The target is a HigA-family addiction module antidote protein from Enterobacterales, possibly a single domain of it. Such proteins are the antitoxins of bacterial toxin–antitoxin pairs.

Target sequence: MSTEKSEPTTVGEMLNEEFLIPLNISPNELAALMGTSHERIRLIIENGQRLTPEEAMLFSEIFSTDVLFWTRLQKIHDAWASK

The binder is a nanobody, numbered sequentially along its chain rather than by an antibody scheme.

Starting design: QVQLVESGGGLAQAGGSLRLSCAASGRTGSIHIMAWFRQPPGKEREFVAAGYLGFAYTYYADSVKGRFTISRDNAKNTVYLQMNSLKPEDTAVYYCAALARNYSGPRPVDAYWGQGTQVTVSS

This is the structural model for those sequences.
């Protein structure tokens, strides 16, 4: 039986759709909170770039998610993309 | 529930200083991020400064780096914004904001905002 599915949510989609927009936090504001550039956050959201381990930890602290939430999401999308 | 009240705004001259305060009440133990934003006349709200991880990490907008400092007094549940070398461009309503953990809601955080305090810097 195939377990193949449509493209899973990217980390950037989850960040933007489920956290930034509902909390009324702009990408520029998030970049400031993380001590990174607006461009870096744009690449994550718009270009689907992968998080570094440090970035995943910061997301979990800022958004009070489980420490592995972001890394698991990323791994799911990575597995889809390798097919 | 968290309530935030700003104070310390007012009139200053260019080159002067002001210290803003943000007093937090309610479930303050759930707060993990405190931030300052401002809304200049006729412009959109913009980020000023933030602190998290017990203020082990602090971040500033480029326009205020080296002039503004965010700090806290845990005993008073109060966050401060020390504003030095003020410029007319710093004129705005300043808002305190908090992100607080919410284990019961549809997402693990909620955002709270104060009512704002006016800062006016004359040239």

The site comprises helical residues between Glu18 and Met34 and between Leu58 and Phe63 of the target, together with adjoining loops, and mixes hydrophobic side chains with polar and acidic ones. All structures and outcomes described here come from computation, and none has been checked by experiment. Every edit is made in the binder, on the best design so far. At first this is the starting design, which cannot be placed on the target with confidence.

The first mutant, G29S, adds a small polar side chain in CDR1, where Gly29 has no assignable contacts. The interface is predicted to become neither stronger nor weaker, and the edit is not kept. The binding position stays uncertain, so Ser29 has no identifiable partner.

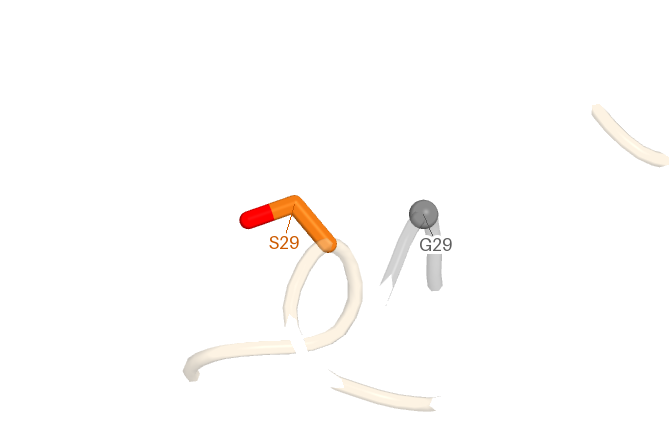
G29S, with the old side chain in gray and the new in orange; target residues, blue in the close-ups, are too distant to be drawn here. These views use one predicted model apiece and draw its polar contacts as dashes; only those that persist from model to model count as bonds in the text.

Y52R in CDR2 and R101K in CDR3 replace an aromatic ring with a positive charge and exchange one basic residue for another. Neither original residue has a known partner. In the predictions this mutant roughly matches the starting design, which stays in place. No dependable complex emerges, and small opposing effects cannot be excluded.

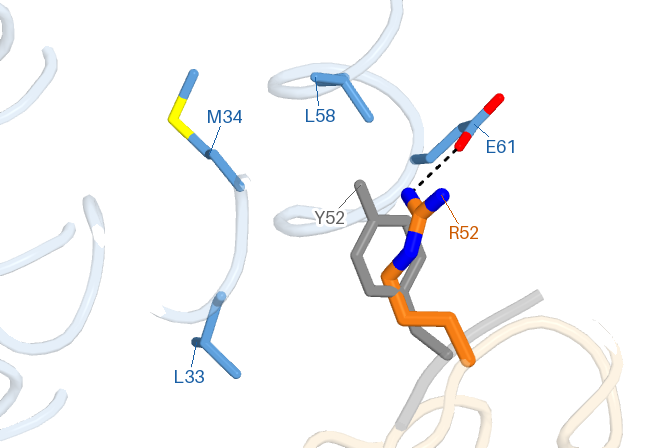
Y52R, shown with target Leu33, Met34, Leu58 and Glu61.

A111L enlarges Ala111, a CDR3 residue whose contacts are likewise undefined. The computed result points to a loss in affinity, and the edit is dropped. Leucine may be too long for this position, although without a settled orientation no clash can be identified.

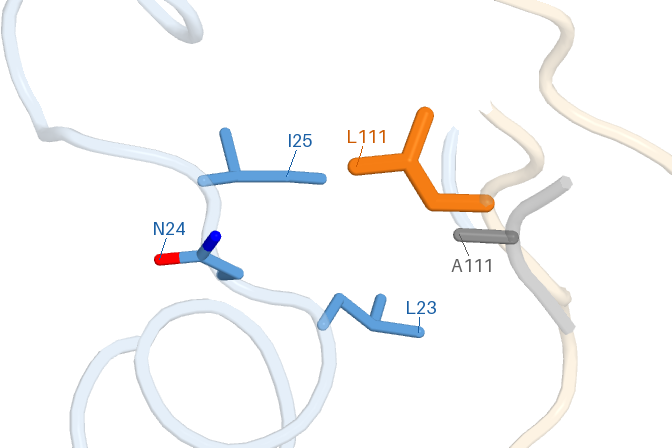
A111L, shown with target Leu23, Asn24 and Ile25.

V109Y and A111W put large aromatic rings in place of two small CDR3 side chains with no established contacts. The pair is predicted to be unfavorable for binding and is set aside. Placement remains unreliable; the added bulk is a possible cause, but cannot be traced to either ring.

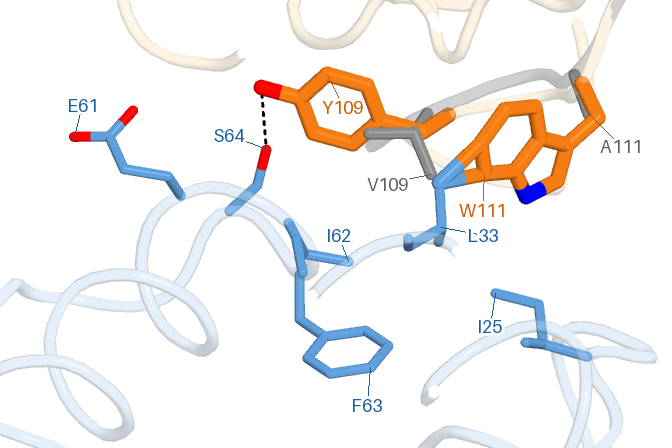
V109Y and A111W, with the old binder laid onto the new pose, near target Ile25, Leu33 and Glu61 to Ser64.

The next mutant remodels CDR2, still unplaced on the target, through Y52R, L53G, Y57V and T58I. Its predicted affinity is lower than that of the starting design, which is retained. It has no trustworthy contacts to explain the loss, which may owe something to removing two aromatic rings at once.

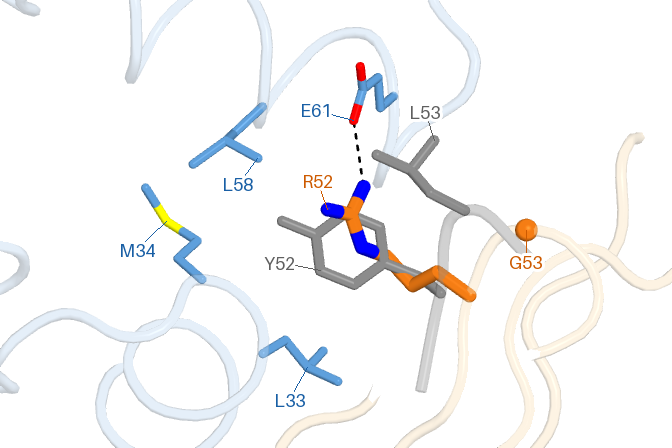
Y52R and L53G, shown with target Leu33, Met34, Leu58 and Glu61.

P108Y and V109M replace a proline and a branched residue in CDR3, neither yet assigned a partner. Under these edits the modelled interface becomes weaker, and they are discarded. The complex is again unresolved. Proline restricts the backbone, so its removal may loosen the loop.

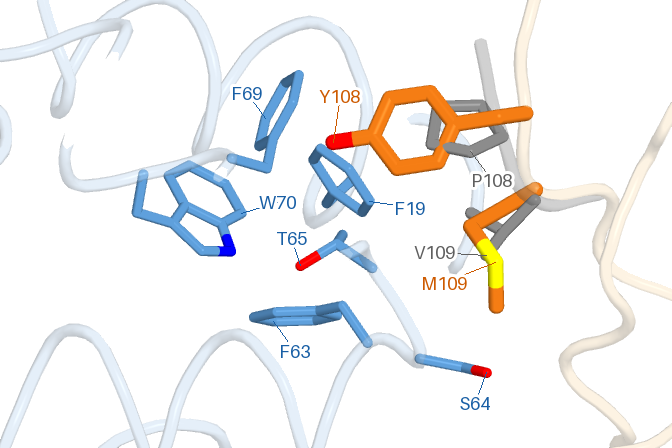
V109M and P108Y, with the old binder laid onto the new pose, near target Phe19, Phe63, Ser64 and Thr65.

H32I in CDR1, Y59V in CDR2, and P108N and A111Y in CDR3 alter residues whose contacts are all unknown. The mutant is predicted to underperform the starting design and is not carried forward. With changes in every loop and no reliable structure of the complex, the cause cannot be located.

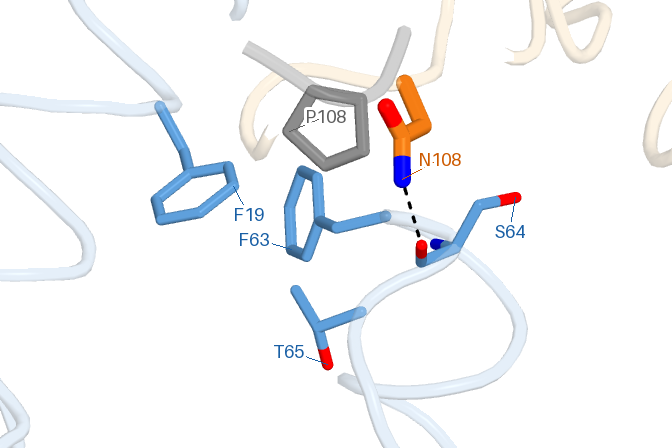
P108N, shown with target Phe19, Phe63, Ser64 and Thr65.

L53G removes a CDR2 side chain, while L99F makes a CDR3 residue aromatic; neither leucine has defined contacts. The computed result suggests a gain in affinity, and this mutant becomes the best design so far. The nanobody now takes a definite position, with Phe99 resting against target Ile25 and Ile62 and Gly53 making no persistent contact. A broad ring plausibly suits this hydrophobic surface, though the glycine could contribute by freeing CDR2.

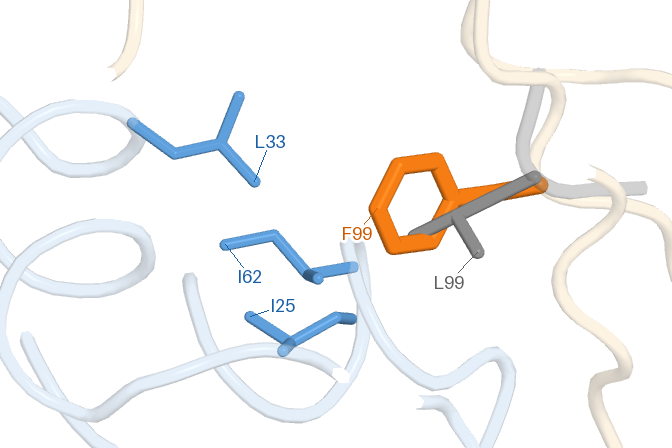
L99F, shown with target Ile25, Leu33 and Ile62.

F99L and D110Y both fall in CDR3, where Phe99 covers those target isoleucines and Asp110 only grazes target Leu23. The combination is predicted to be unfavorable for binding and is not adopted. The binding position becomes uncertain again. This fits a role for the Phe99 ring, but the new tyrosine could equally be responsible.

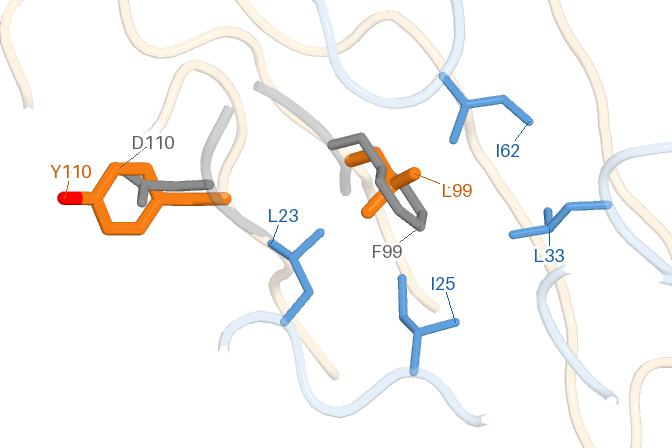
F99L and D110Y, shown with target Leu23, Ile25, Leu33 and Ile62.

H32F changes a CDR1 histidine that hydrogen-bonds to the backbone of target Glu61 and Ile62. Predicted affinity is far lower than for the best design so far, so His32 stays. The mutant can no longer be placed reliably. Phenylalanine is similar in shape but lacks the ring nitrogens, which suggests that this spot, at the end of a target helix, needs a hydrogen-bonding partner.

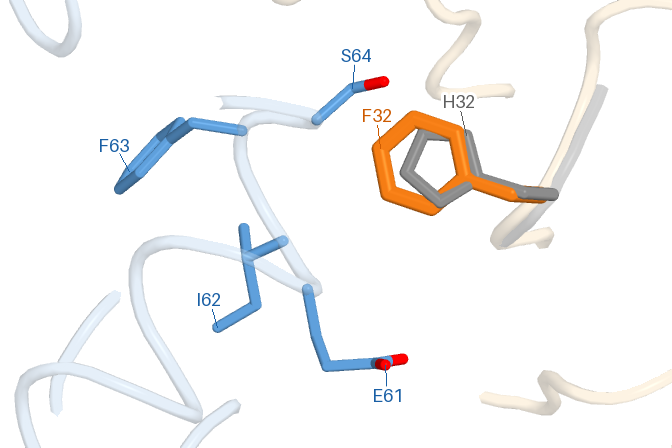
H32F, with the mutant laid onto the earlier design's pose, near target Glu61, Ile62, Phe63 and Ser64.

Y59M replaces a CDR2 tyrosine that lies against target Gly35. The interface is predicted to become stronger, and the edit is carried forward. Met59 touches the same glycine, while the binder's framework residue Arg45 loses its packing against target Glu29. These contacts do not explain the gain; a slimmer, more flexible side chain may simply fit this loop more easily.

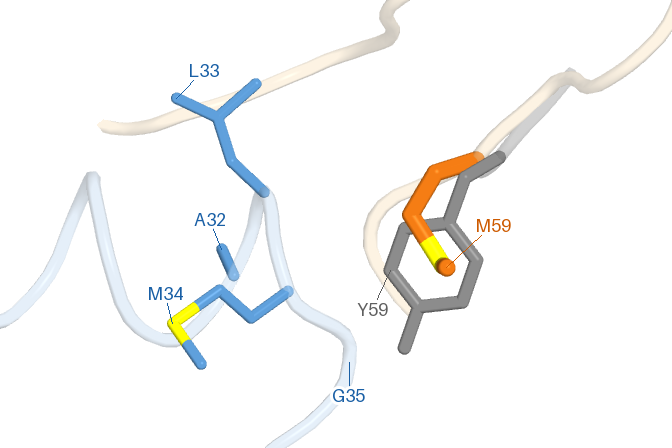
Y59M, shown with target Ala32, Leu33, Met34 and Gly35.

A50P and Y52H alter two CDR2 residues facing target Leu33. Ala50 brushes it, whereas Tyr52 both leans on it and hydrogen-bonds to its backbone. In the predictions the mutant falls far short of the best design so far and is dropped. No clear binding position survives. Proline may distort the strand leading into CDR2, or the smaller, more polar histidine may cover the leucine poorly.

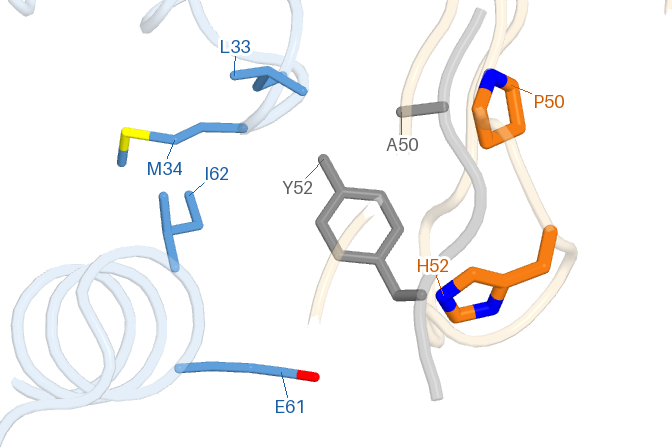
Y52H and A50P, with the mutant laid onto the earlier design's pose, near target Leu33, Met34, Glu61 and Ile62.

A111V adds two methyl groups to a CDR3 alanine that sits against target Leu23. The computation indicates a large gain in affinity, making this the best design so far. Val111 keeps the same partner, although the binder's Phe99 loses contact with target Ile25, and its Val109 with target Phe19 and Leu23. The gain may therefore reflect a closer fit, or a CDR3 stiffened by a β-branched residue. Leucine fared worse here in the starting design, so hydrophobic bulk alone seems insufficient.

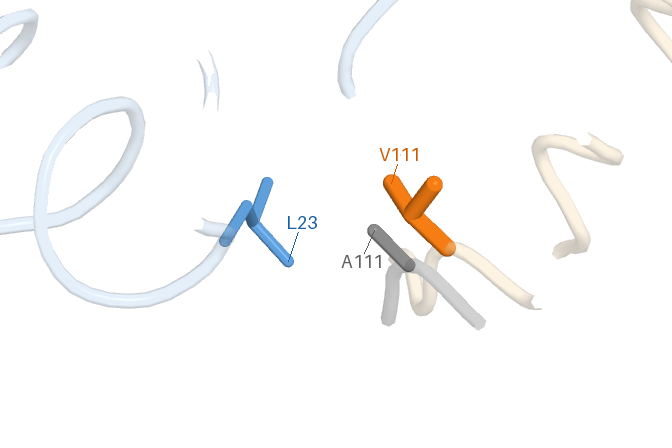
A111V, shown with target Leu23.

I33V, Y52V, P108R and V111L reach across all three loops. Binder Ile33 touches target Ile62, Tyr52 meets target Leu33 and Glu61, Pro108 lies against target Phe19, Ser64 and Thr65, and Val111 contacts target Leu23. The set is predicted to be highly unfavorable for binding and is discarded. The complex loses its defined arrangement, probably because several nonpolar contacts are disturbed together.

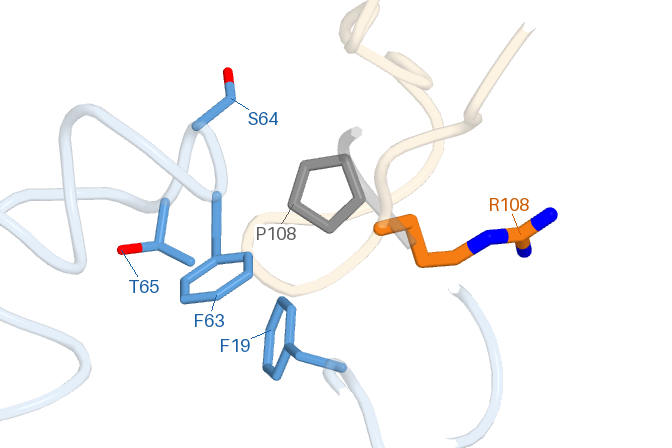
P108R, shown with target Phe19, Phe63, Ser64 and Thr65.

A50Y enlarges the alanine at the edge of target Leu33, and P108S replaces the proline lying on target Phe19, Ser64 and Thr65. Computed affinity is much lower, and neither edit is kept. The nanobody's position is again indeterminate. Tyrosine may crowd the interface, while serine offers neither the rigidity nor the nonpolar surface of proline.

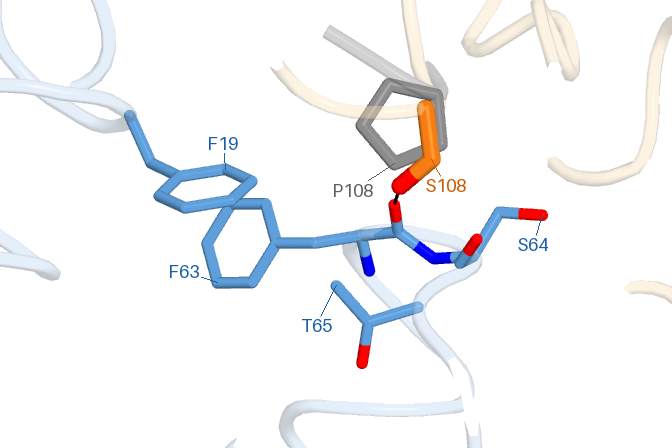
P108S, shown with target Phe19, Phe63, Ser64 and Thr65.

F99Y adds a hydroxyl to the ring that now contacts target Leu33 and Ile62, and V111P replaces the valine on target Leu23. Under these edits the modelled interface becomes much weaker, and the best design so far is unchanged. The nanobody shifts: Tyr99 retains only target Leu33, and Pro111 has no lasting partner. Binder His32 loses its hydrogen bonds to target Ile62 and Ser64, and binder Phe37 leaves target Glu29. New packing of binder Phe47, Tyr52 and Tyr57 on target Gly35, Leu58 and Met57, respectively, apparently fails to compensate. Either a buried hydroxyl or a proline-distorted CDR3 could cause the shift.

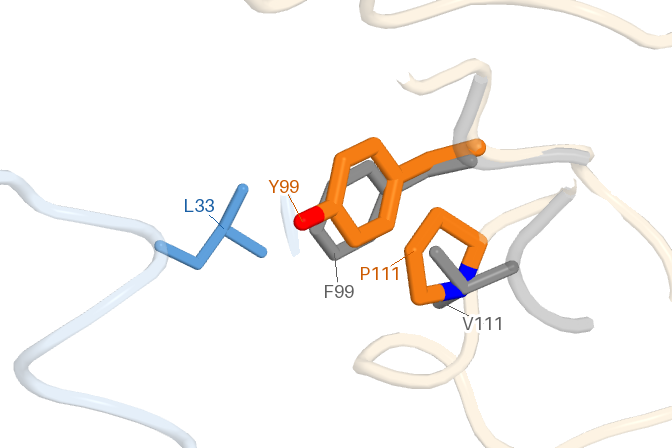
F99Y and V111P, with the old binder laid onto the new pose, near target Leu33.

Y52F removes the hydroxyl from a tyrosine that contacts target Leu33 and Glu61 and hydrogen-bonds to the Leu33 backbone. R101D, made with it, reverses the charge of a residue that only just reaches target Ser64. The mutant is predicted to outperform the best design so far and replaces it. Phe52 preserves the packing without the hydrogen bond, Asp101 forms a hydrogen bond to target Ser64, and binder Val109 regains target Phe19. The ring thus seems to matter more than its hydroxyl, and the short aspartate may suit the serine better, though their contributions cannot be separated.

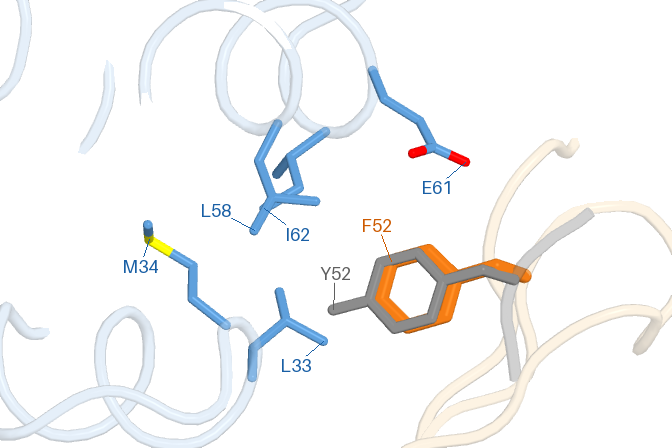
Y52F, shown with target Leu33, Met34, Leu58, Glu61 and Ile62.

F52A, F99I, V109F and D110Y move aromatic bulk along the interface. Phe52 contacts target Leu33 and Glu61, Phe99 target Leu33 and Ile62, and Val109 target Phe19 and Phe63, while Asp110 skims target Leu23. The computed result points to a large loss in affinity, and the edits are dropped. No dependable complex remains. Removing both rings from target Leu33 is a plausible cause, as is crowding by the new rings in CDR3.

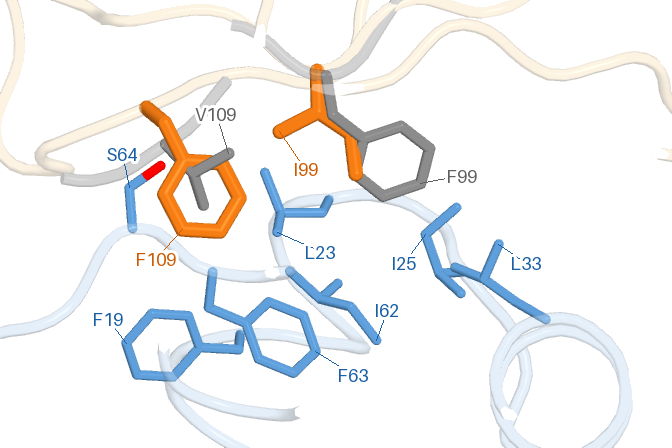
V109F and F99I, with the mutant laid onto the earlier design's pose, near target Phe19, Leu23, Ile25, Leu33, Ile62 and Phe63.

G29S in CDR1 accompanies A56G, Y57K and M59T in CDR2. Of the original residues only Met59 holds steady contacts, with target Leu33 and Gly35. The set is predicted to be favorable for binding and is kept. Lys57 forms a salt bridge with target Glu61, and Thr59 hydrogen-bonds to the backbone of target Leu33 while still resting against that residue. Ser29 and Gly56 have no stable partners. The new polar contacts are the likeliest source of the gain, although no mutant isolates either.

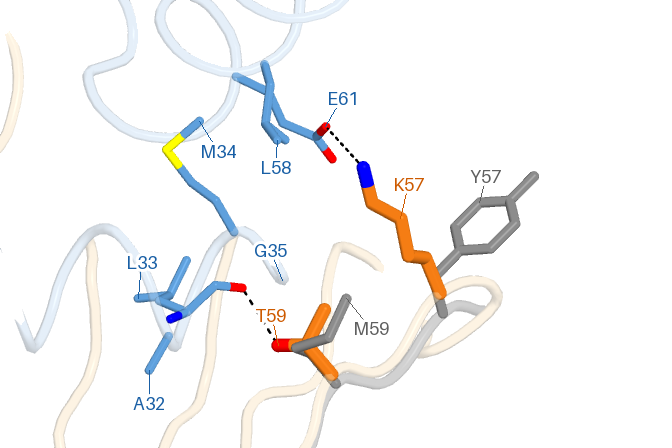
M59T and Y57K, shown with target Ala32 to Gly35, Leu58 and Glu61.

This last mutant is the best design overall, with a confidently modelled interface and a far better predicted standing than the starting design. It carries G29S, Y52F, L53G, A56G, Y57K, Y59T, L99F, R101D and A111V.

Final design: QVQLVESGGGLAQAGGSLRLSCAASGRTSSIHIMAWFRQPPGKEREFVAAGFGGFGKTTYADSVKGRFTISRDNAKNTVYLQMNSLKPEDTAVYYCAAFADNYSGPRPVDVYWGQGTQVTVSS

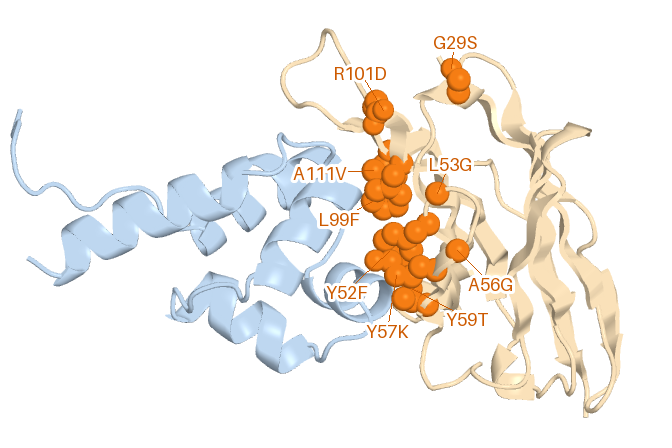
The final complex, with the target in pale blue, the binder in pale orange and the side chains that differ from the start as orange spheres.

The predictions favor a binder that covers the target's hydrophobic surface with closely sized side chains. Phenylalanines at binder positions 52 and 99 share target Leu33 and extend to Leu58 and Ile62, respectively, supported by binder Ile33 and Phe47. Compact CDR3 residues suit the neighboring surface: Pro108 and Val109 on target Phe19, and Val111 on target Leu23. Binder Arg107 also lies across target Phe19, Pro22 and Leu23, and framework Trp113 covers target Ile25.

Around these contacts, the models favor specific polar partners. Binder His32 bonds to the backbone of target Glu61 and Ile62 and, like Asp101, to target Ser64, while Thr59 bonds to the backbone of target Leu33. Binder Lys57 and Arg45 pair with target Glu61 and Glu29, respectively.

The clearest evidence, from single edits, supports histidine over phenylalanine at position 32, valine over alanine at 111, and methionine over tyrosine at 59. The predictions also argue against leucine or larger residues at 111 and, less firmly because these edits came in groups, against replacing Pro108, enlarging positions 50, 109 or 110, or giving up the phenylalanines at 52 and 99.